Our target is a response regulator transcription factor from Myxococcia, possibly just one domain of it. The site is a patch of helices and adjoining loops, and our binder is an antibody Fv.

The target sequence: MIARVLVIDDDEYIRRALARSLTHAGFEVTTATGSTPAMELTHLFDLVVCDYNLGSDANGADVVRHFKAQYAGHIYCAVLSGEDDPMTRNECLAAGADDVFVKPASPRELKQRLLAAALELRSVAA

The starting binder: VH: EVQLVESGGGLIQPGGSLRLSCAASGLTFSYNAMHWVRQAPGKGLEWVSVLSVRGDTNYADSVKGRFTISRNNSKNTLYLQMNSLRAEDTAIYYCARARGWALDSWGQGTLVTVSS VL: DIQMTQSPSSVSASVGDRVTITCRASQGISKALAWYQQKPGKAPQLLIYAASSLASGVPPRFSGSGSGTDFTLTITSLQPEDFASYYCQQLDYYGIITFGGGTKVEIK

Modelled complex:
Amino acid sequence: MIARVLVIDDDEYIRRALARSLTHAGFEVTTATGSTPAMELTHLFDLVVCDYNLGSDANGADVVRHFKAQYAGHIYCAVLSGEDDPMTRNECLAAGADDVFVKPASPRELKQRLLAAALELRSVAA
Amino acid sequence: EVQLVESGGGLIQPGGSLRLSCAASGLTFSYNAMHWVRQAPGKGLEWVSVLSVRGDTNYADSVKGRFTISRNNSKNTLYLQMNSLRAEDTAIYYCARARGWALDSWGQGTLVTVSS
Amino acid sequence: DIQMTQSPSSVSASVGDRVTITCRASQGISKALAWYQQKPGKAPQLLIYAASSLASGVPPRFSGSGSGTDFTLTITSLQPEDFASYYCQQLDYYGIITFGGGTKVEIK
Repeated sequence: MIARVLVIDDDEYIRRALARSLTHAGFEVTTATGSTPAMELTHLFDLVVCDYNLGSDANGADVVRHFKAQYAGHIYCAVLSGEDDPMTRNECLAAGADDVFVKPASPRELKQRLLAAALELRSVAA
Repeated sequence: EVQLVESGGGLIQPGGSLRLSCAASGLTFSYNAMHWVRQAPGKGLEWVSVLSVRGDTNYADSVKGRFTISRNNSKNTLYLQMNSLRAEDTAIYYCARARGWALDSWGQGTLVTVSS
Repeated sequence: DIQMTQSPSSVSASVGDRVTITCRASQGISKALAWYQQKPGKAPQLLIYAASSLASGVPPRFSGSGSGTDFTLTITSLQPEDFASYYCQQLDYYGIITFGGGTKVEIK
């Protein structure tokens, strides 16, 4: 197991596809259907991948701010956005997002960034 | 019911050390970030330190290098080791749990007086 | 560093008055703002989180509003138990907290 990753997306198909892809790559994957279920989880995570639009009051930037605050900044957070929108990108970066990907994100690029982030977190924790 | 109880405060001379404890019931520390917040007599609230869910730490500049936050999960207890104490560290020290971008549970506080 | 500017520092009011307290963040914090009430000799208690959500057991005469940089706490009909100090608070993505300077609500 490489790292613990939380995948947050309200779209069941996307959530399942990401979870399967990352599990095959060697990650321990937990999923959540939205912002509230995600923020109530009590598991520890190393990485968060969160859709920007979650169909609720809180968006992916809000979710990033939550996890960054609870982890004192020591958690990788990526947001997946449906639009190449500078305002959305800037909102996510201001909340502490490490990366913002425009969907459909390259599965290879996403996995490579998650692996790199996992290795960086282990190096700092040592 | 969540309950946080601080202890370990007292009178100490400048340059001395104290360790504060915060015993918790009704919560598990590894689920939420825990904070220390202090309040000098007649003054406002001042953040001191955070211990994250994974054990990472941050400190206010005024205490960095002198104070260390830690926990013992088997005892469900949070600690603040305070070294090289100064008169300006005189305050009531509260422990608190972070939830929903807020400190939703606070202890009653323990008084630390640093005086010759 | 995010700074929180809270005003006024004190207000004298009578029972039944409307009291408004403001807090301004030096940069945008979205809805990541809380309000606390502290009575003399007691620990602070959470009043409002996420800018406008009332904590459990908080009476509806308290309300919070705002997003981004400008936030307001309103007490619509002041009661004797509301004479206290009030603090706003932000929590940033490093887990660092900044409090406003506080507002003391006193009986006129």

We call the binder's heavy and light chains HC and LC, and number each sequentially. Every structure and outcome here is a computed prediction, untested by experiment.

At the outset, HC A33, V53 and A98 hydrogen-bond through their backbones to target Q70, and HC R54 forms a salt bridge with target D46. We compare each mutant with the incumbent, the best design so far.

## Mutant 1

We begin with D to R at HC position 56 and I to T at LC position 29. The predicted binding outcome is a loss. HC R56 still rests against target H74, but LC T29 gives up a faint touch on target R65. Nearby, HC V53 leaves target L44, and HC R54 loses its hydrogen bond to the target F45 backbone.

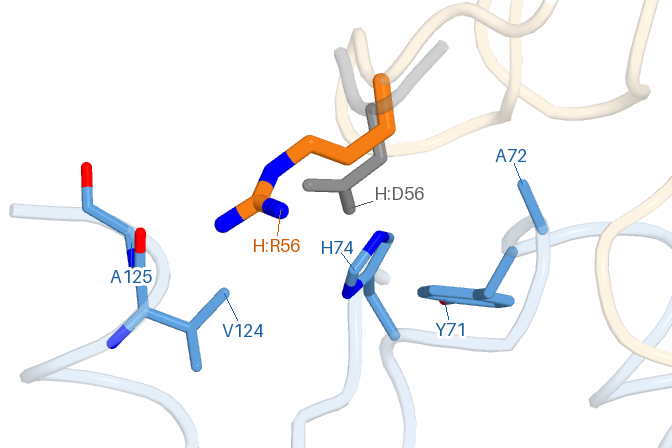
D to R at HC position 56 near target Y71, A72 and H74, with the old side chain gray, the new one orange and the target blue. In every panel, a dashed line is a polar contact in that particular model; the text counts only contacts that most of the models share.

## Mutant 2

With D to Y at HC position 56 and Y to W at LC position 93, the modelled binder engages much less strongly. HC Y56 keeps target H74, while LC W93 keeps most contacts but drops target A94. HC R54 again loses target F45, so HC D56 may help position that arginine.

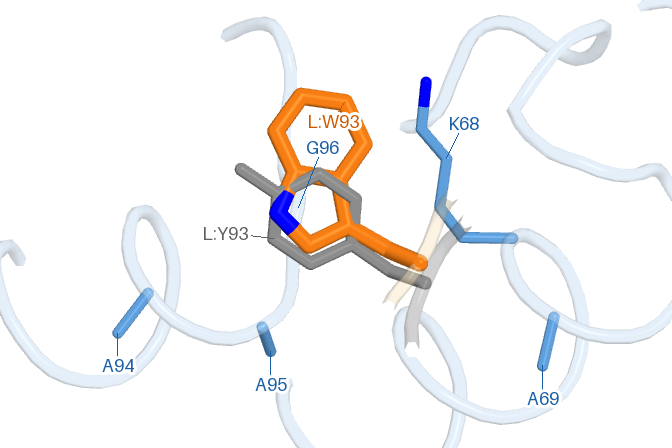
Y to W at LC position 93, with target K68, A94, A95 and G96.

## Mutant 3

Replacing A with Q at HC position 98 and D with F at LC position 92 is predicted to be very detrimental. The original residues bond to target Q70 and graze target A69, respectively. The mutant cannot be placed reliably, and either larger side chain might crowd this region.

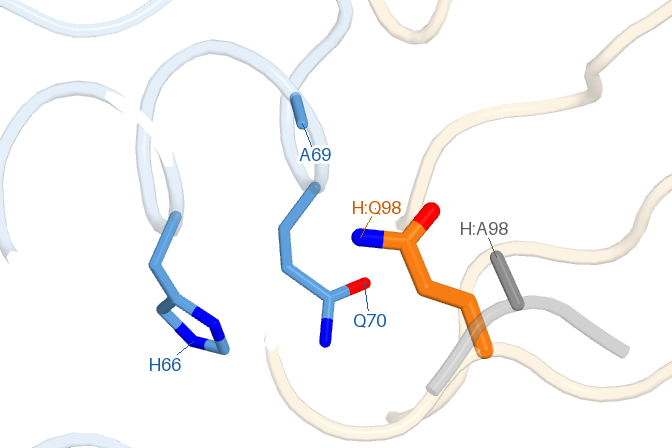
A to Q at HC position 98, with target H66, A69 and Q70.

## Mutant 4

For I to L at LC position 29 and L to Y at LC position 91, the prediction is a large loss. LC I29 brushes target R65 and LC L91 nestles against target A69, but the mutant has no dependable placement. Tyrosine may be too bulky, though we cannot separate the replacements.

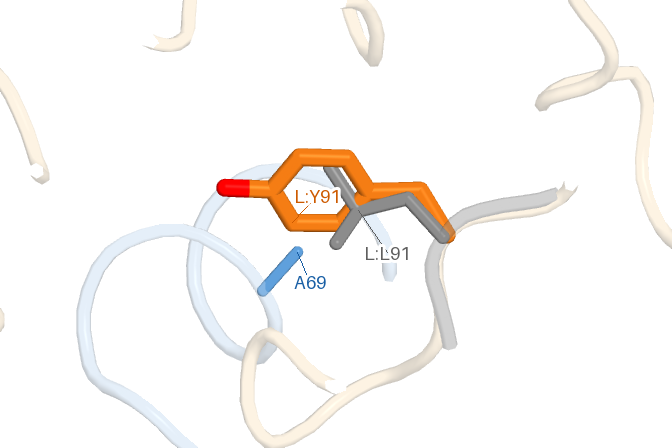
L to Y at LC position 91, with target A69.

## Mutant 5

With G to F at HC position 100, in CDR-H3, the modelled binder engages more strongly. Glycine makes no lasting contact, whereas phenylalanine lies against target M39 and E40. The ring probably buries greasy methionine surface and the carbon stem of the glutamate. This becomes the incumbent.

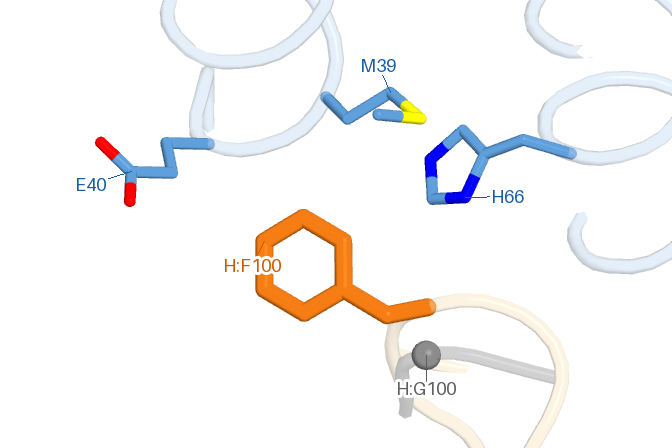
G to F at HC position 100, with target M39, E40 and H66.

## Mutant 6

Changing K to G at LC position 31 and G to R at LC position 95 is expected to harm binding badly. The lysine skims target D57 and D62, and the glycine skims target A69 and A72. No trustworthy complex emerges. Removing a charge near acids or adding bulk near the alanines could each be responsible.

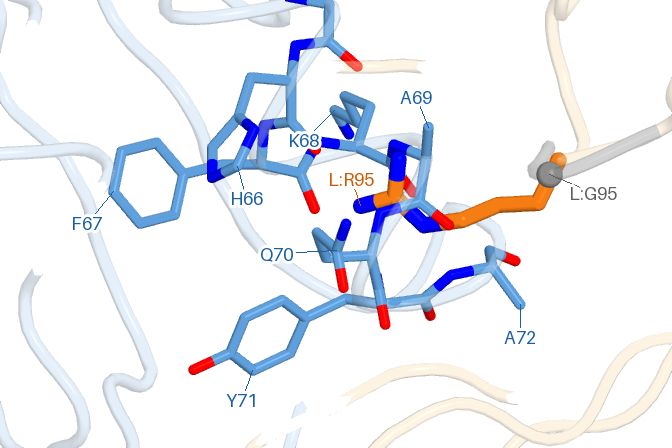
G to R at LC position 95, with target residues R65 through A72.

## Mutant 7

For Y to E at HC position 31 and K to R at LC position 31, the computed outcome is a gain. HC E31 touches target T42, as tyrosine did. LC R31 reaches target D57 and D62, making a salt bridge to D57 and a hydrogen bond to its backbone, although LC A32 leaves target R65. Arginine's broad, charged tip plausibly suits this acidic patch. We carry both replacements forward.

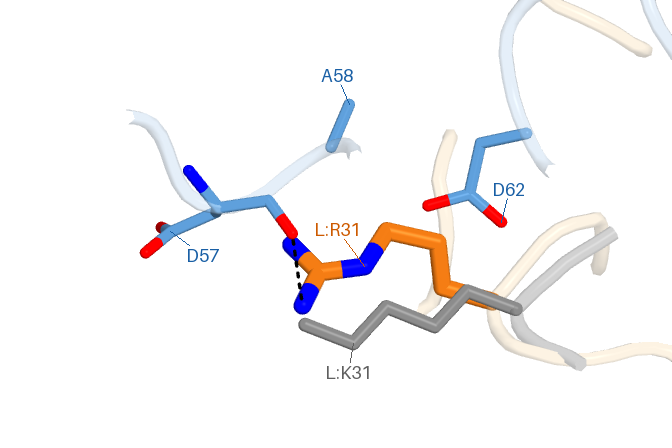
K to R at LC position 31, with target D57, A58 and D62.

## Mutant 8

With E to D at HC position 31, the modelled binder engages about as strongly as the incumbent. The shorter acid still meets target T42. LC R31 loses its salt bridge to target D57, suggesting that this pairing is dispensable. We keep glutamate.

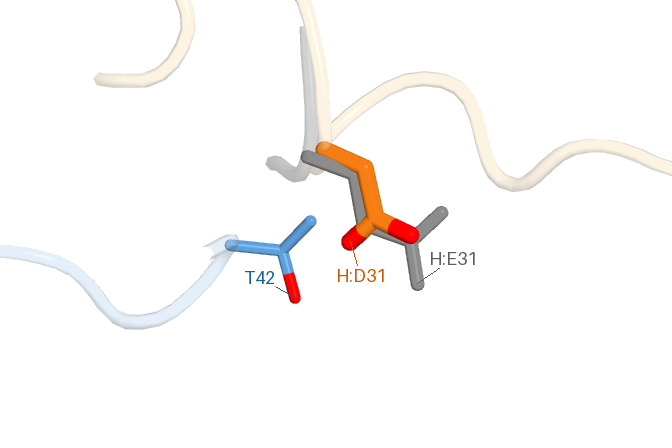
E to D at HC position 31, with target T42.

## Mutant 9

Replacing R with K at HC position 99 and S with G at LC position 30 is predicted to be neutral. Lysine turns a glancing contact with target E40 into a salt bridge, while glycine forfeits serine's hydrogen bond to target D62. LC I29 gains a backbone bond to target R65, and LC R31 loses its bond to the target D57 backbone. These changes may cancel, and the incumbent stays.

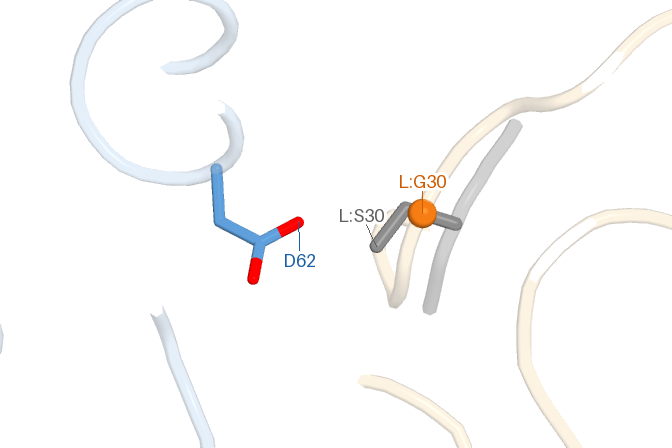
S to G at LC position 30, with target D62.

## Mutant 10

For S to R at HC position 52 and R to K at HC position 99, we predict a large loss. Serine sits against target Y71 and A72, and the mutant finds no convincing fit. Since HC K99 was tolerated in mutant 9, arginine crowding that spot is the likelier cause.

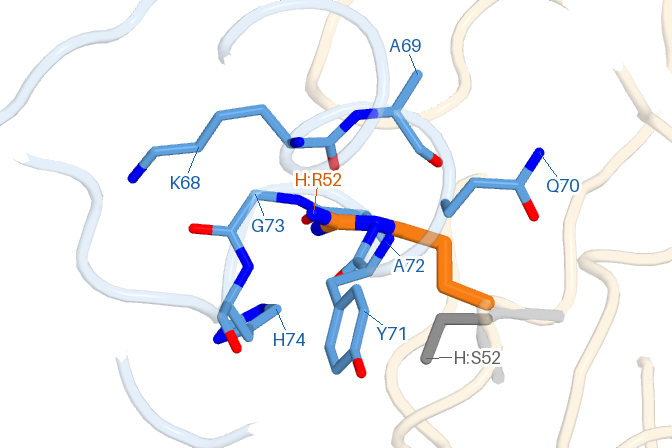
S to R at HC position 52, with target residues K68 through H74.

## Mutant 11

With F to G at HC position 100 and R to K at LC position 31, the modelled binder engages far less strongly. Glycine makes a backbone bond to target Q70 but abandons M39 and E40, and lysine has no persistent contact. HC R54 also approaches the like-charged target R4. Both reversions probably contribute.

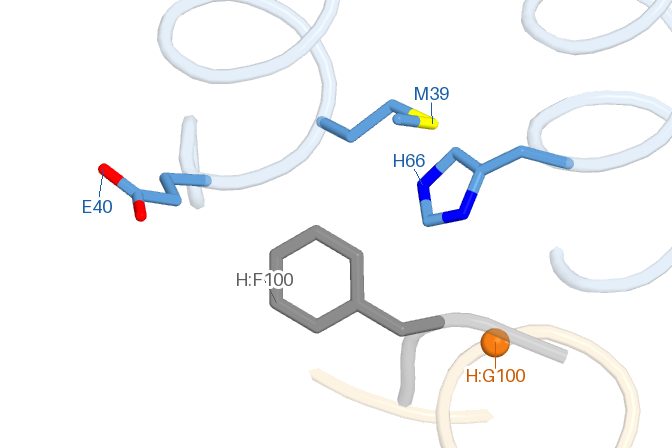
F to G at HC position 100, with target M39, E40 and H66.

## Mutant 12

Changing I to L at LC position 29 and G to Y at LC position 95 is expected to be strongly detrimental. Leucine grazes target A94 instead of R65, and tyrosine presses against target K68, A72, G73 and G96. But HC F100 loses target M39, and LC S30 and R31 lose hydrogen bonds to target D62 and D57. The added ring may wedge the binder out of position.

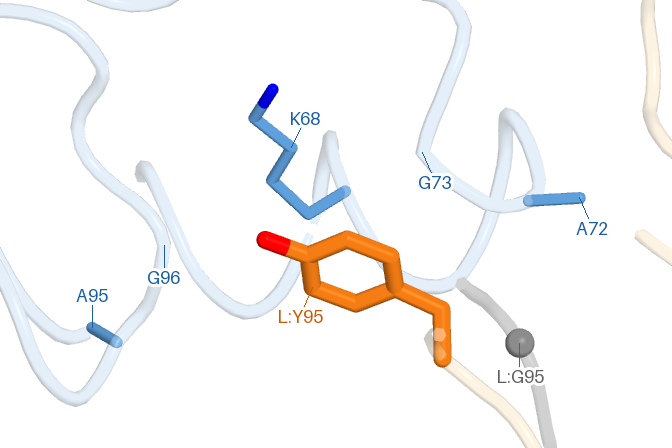
G to Y at LC position 95, with target K68, A72, G73 and G96.

## Mutant 13

For R to Y at LC position 31, the computed outcome is a large loss. Arginine engages target D57 and D62, while with tyrosine the binder cannot be placed with confidence. This lone replacement suggests that the acidic patch prefers a flexible, positive side chain to a neutral ring.

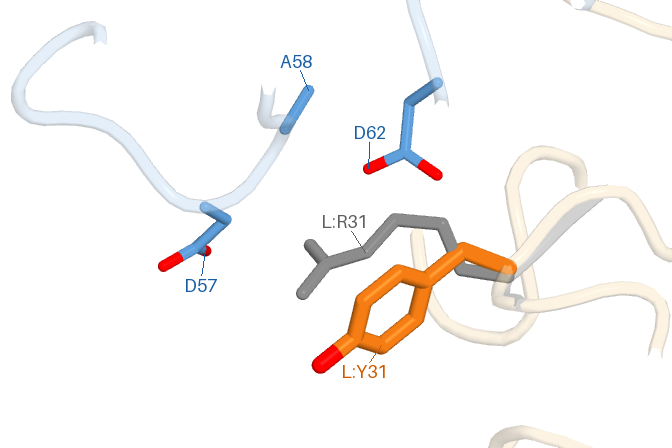
R to Y at LC position 31, with target D57, A58 and D62.

## Mutant 14

With S to G at LC position 30 and Y to P at LC position 93, the modelled binder engages more strongly. Glycine surrenders serine's bond to target D62. Proline drops target A94 but retains K68, A95, G96 and the backbone bond to G73. LC G28 gains a backbone bond to target R65, and LC R31 trades its bond to the target D57 backbone for one from its own backbone to D62. Proline may steady CDR-L3 while glycine lets CDR-L1 settle. Both enter the incumbent.

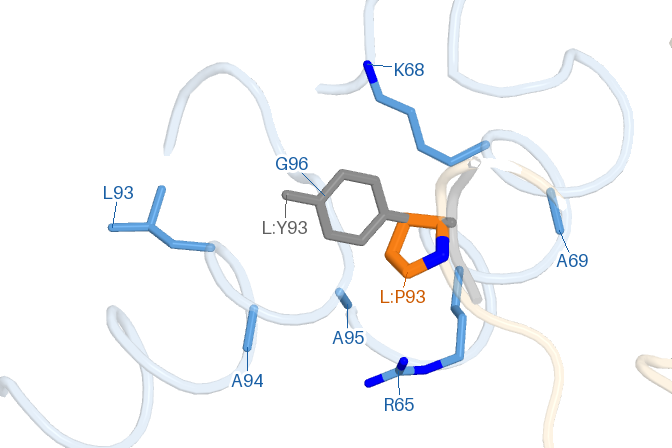
Y to P at LC position 93, with target K68, A94, A95 and G96.

## Mutant 15

Replacing G with L at LC position 95 is predicted to be highly detrimental. Leucine makes fuller contact with target A69 and A72, and LC R31 gains a salt bridge to target D62. Yet HC F100 loses target E40, HC W101 loses target M39, and LC G28 loses its bond to target R65. Bulk here seems to disturb the wider interface.

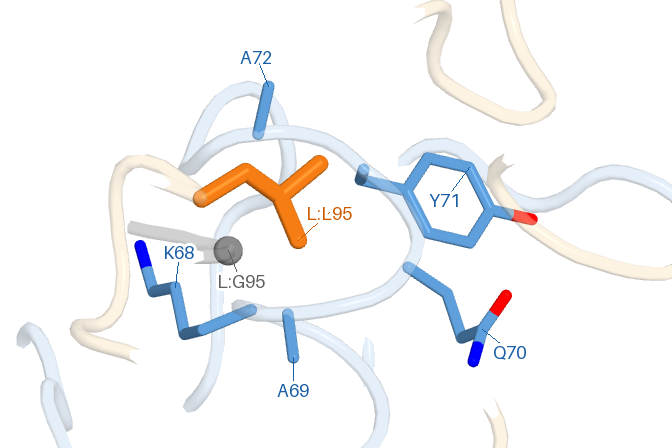
G to L at LC position 95, with target K68, A69 and A72.

## What this target wants

The best design is mutant 14, with a confidently modelled interface and predicted binding far better than at the start. It carries HC E31 and F100, and LC G30, R31 and P93.

Its sequence: VH: EVQLVESGGGLIQPGGSLRLSCAASGLTFSENAMHWVRQAPGKGLEWVSVLSVRGDTNYADSVKGRFTISRNNSKNTLYLQMNSLRAEDTAIYYCARARFWALDSWGQGTLVTVSS VL: DIQMTQSPSSVSASVGDRVTITCRASQGIGRALAWYQQKPGKAPQLLIYAASSLASGVPPRFSGSGSGTDFTLTITSLQPEDFASYYCQQLDPYGIITFGGGTKVEIK

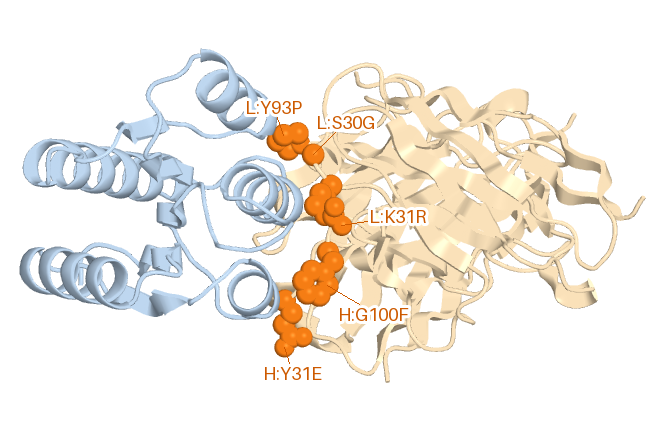
The final complex, with the target pale blue, the binder pale orange and side chains that differ from the start as orange spheres.

The predictions favor keeping the backbone bonds from HC A33, V53 and A98 to target Q70, along with HC R54 against target D46. They favor an aromatic ring at HC 100 over target M39 and E40, beside HC W101, and arginine at LC 31 facing target D57 and D62. Proline at LC 93, tested together with LC G30, suits the surface around target K68, A95 and G96. Either acid serves at HC 31.

They disfavor bulk around target A69 through A72. The clearest case is LC 95, where every mutant that replaces glycine fares much worse. Paired replacements also suggest leaving HC S52, D56 and A98 and LC L91 alone. In these models, a new contact tends to help only when the rest of the interface stays seated.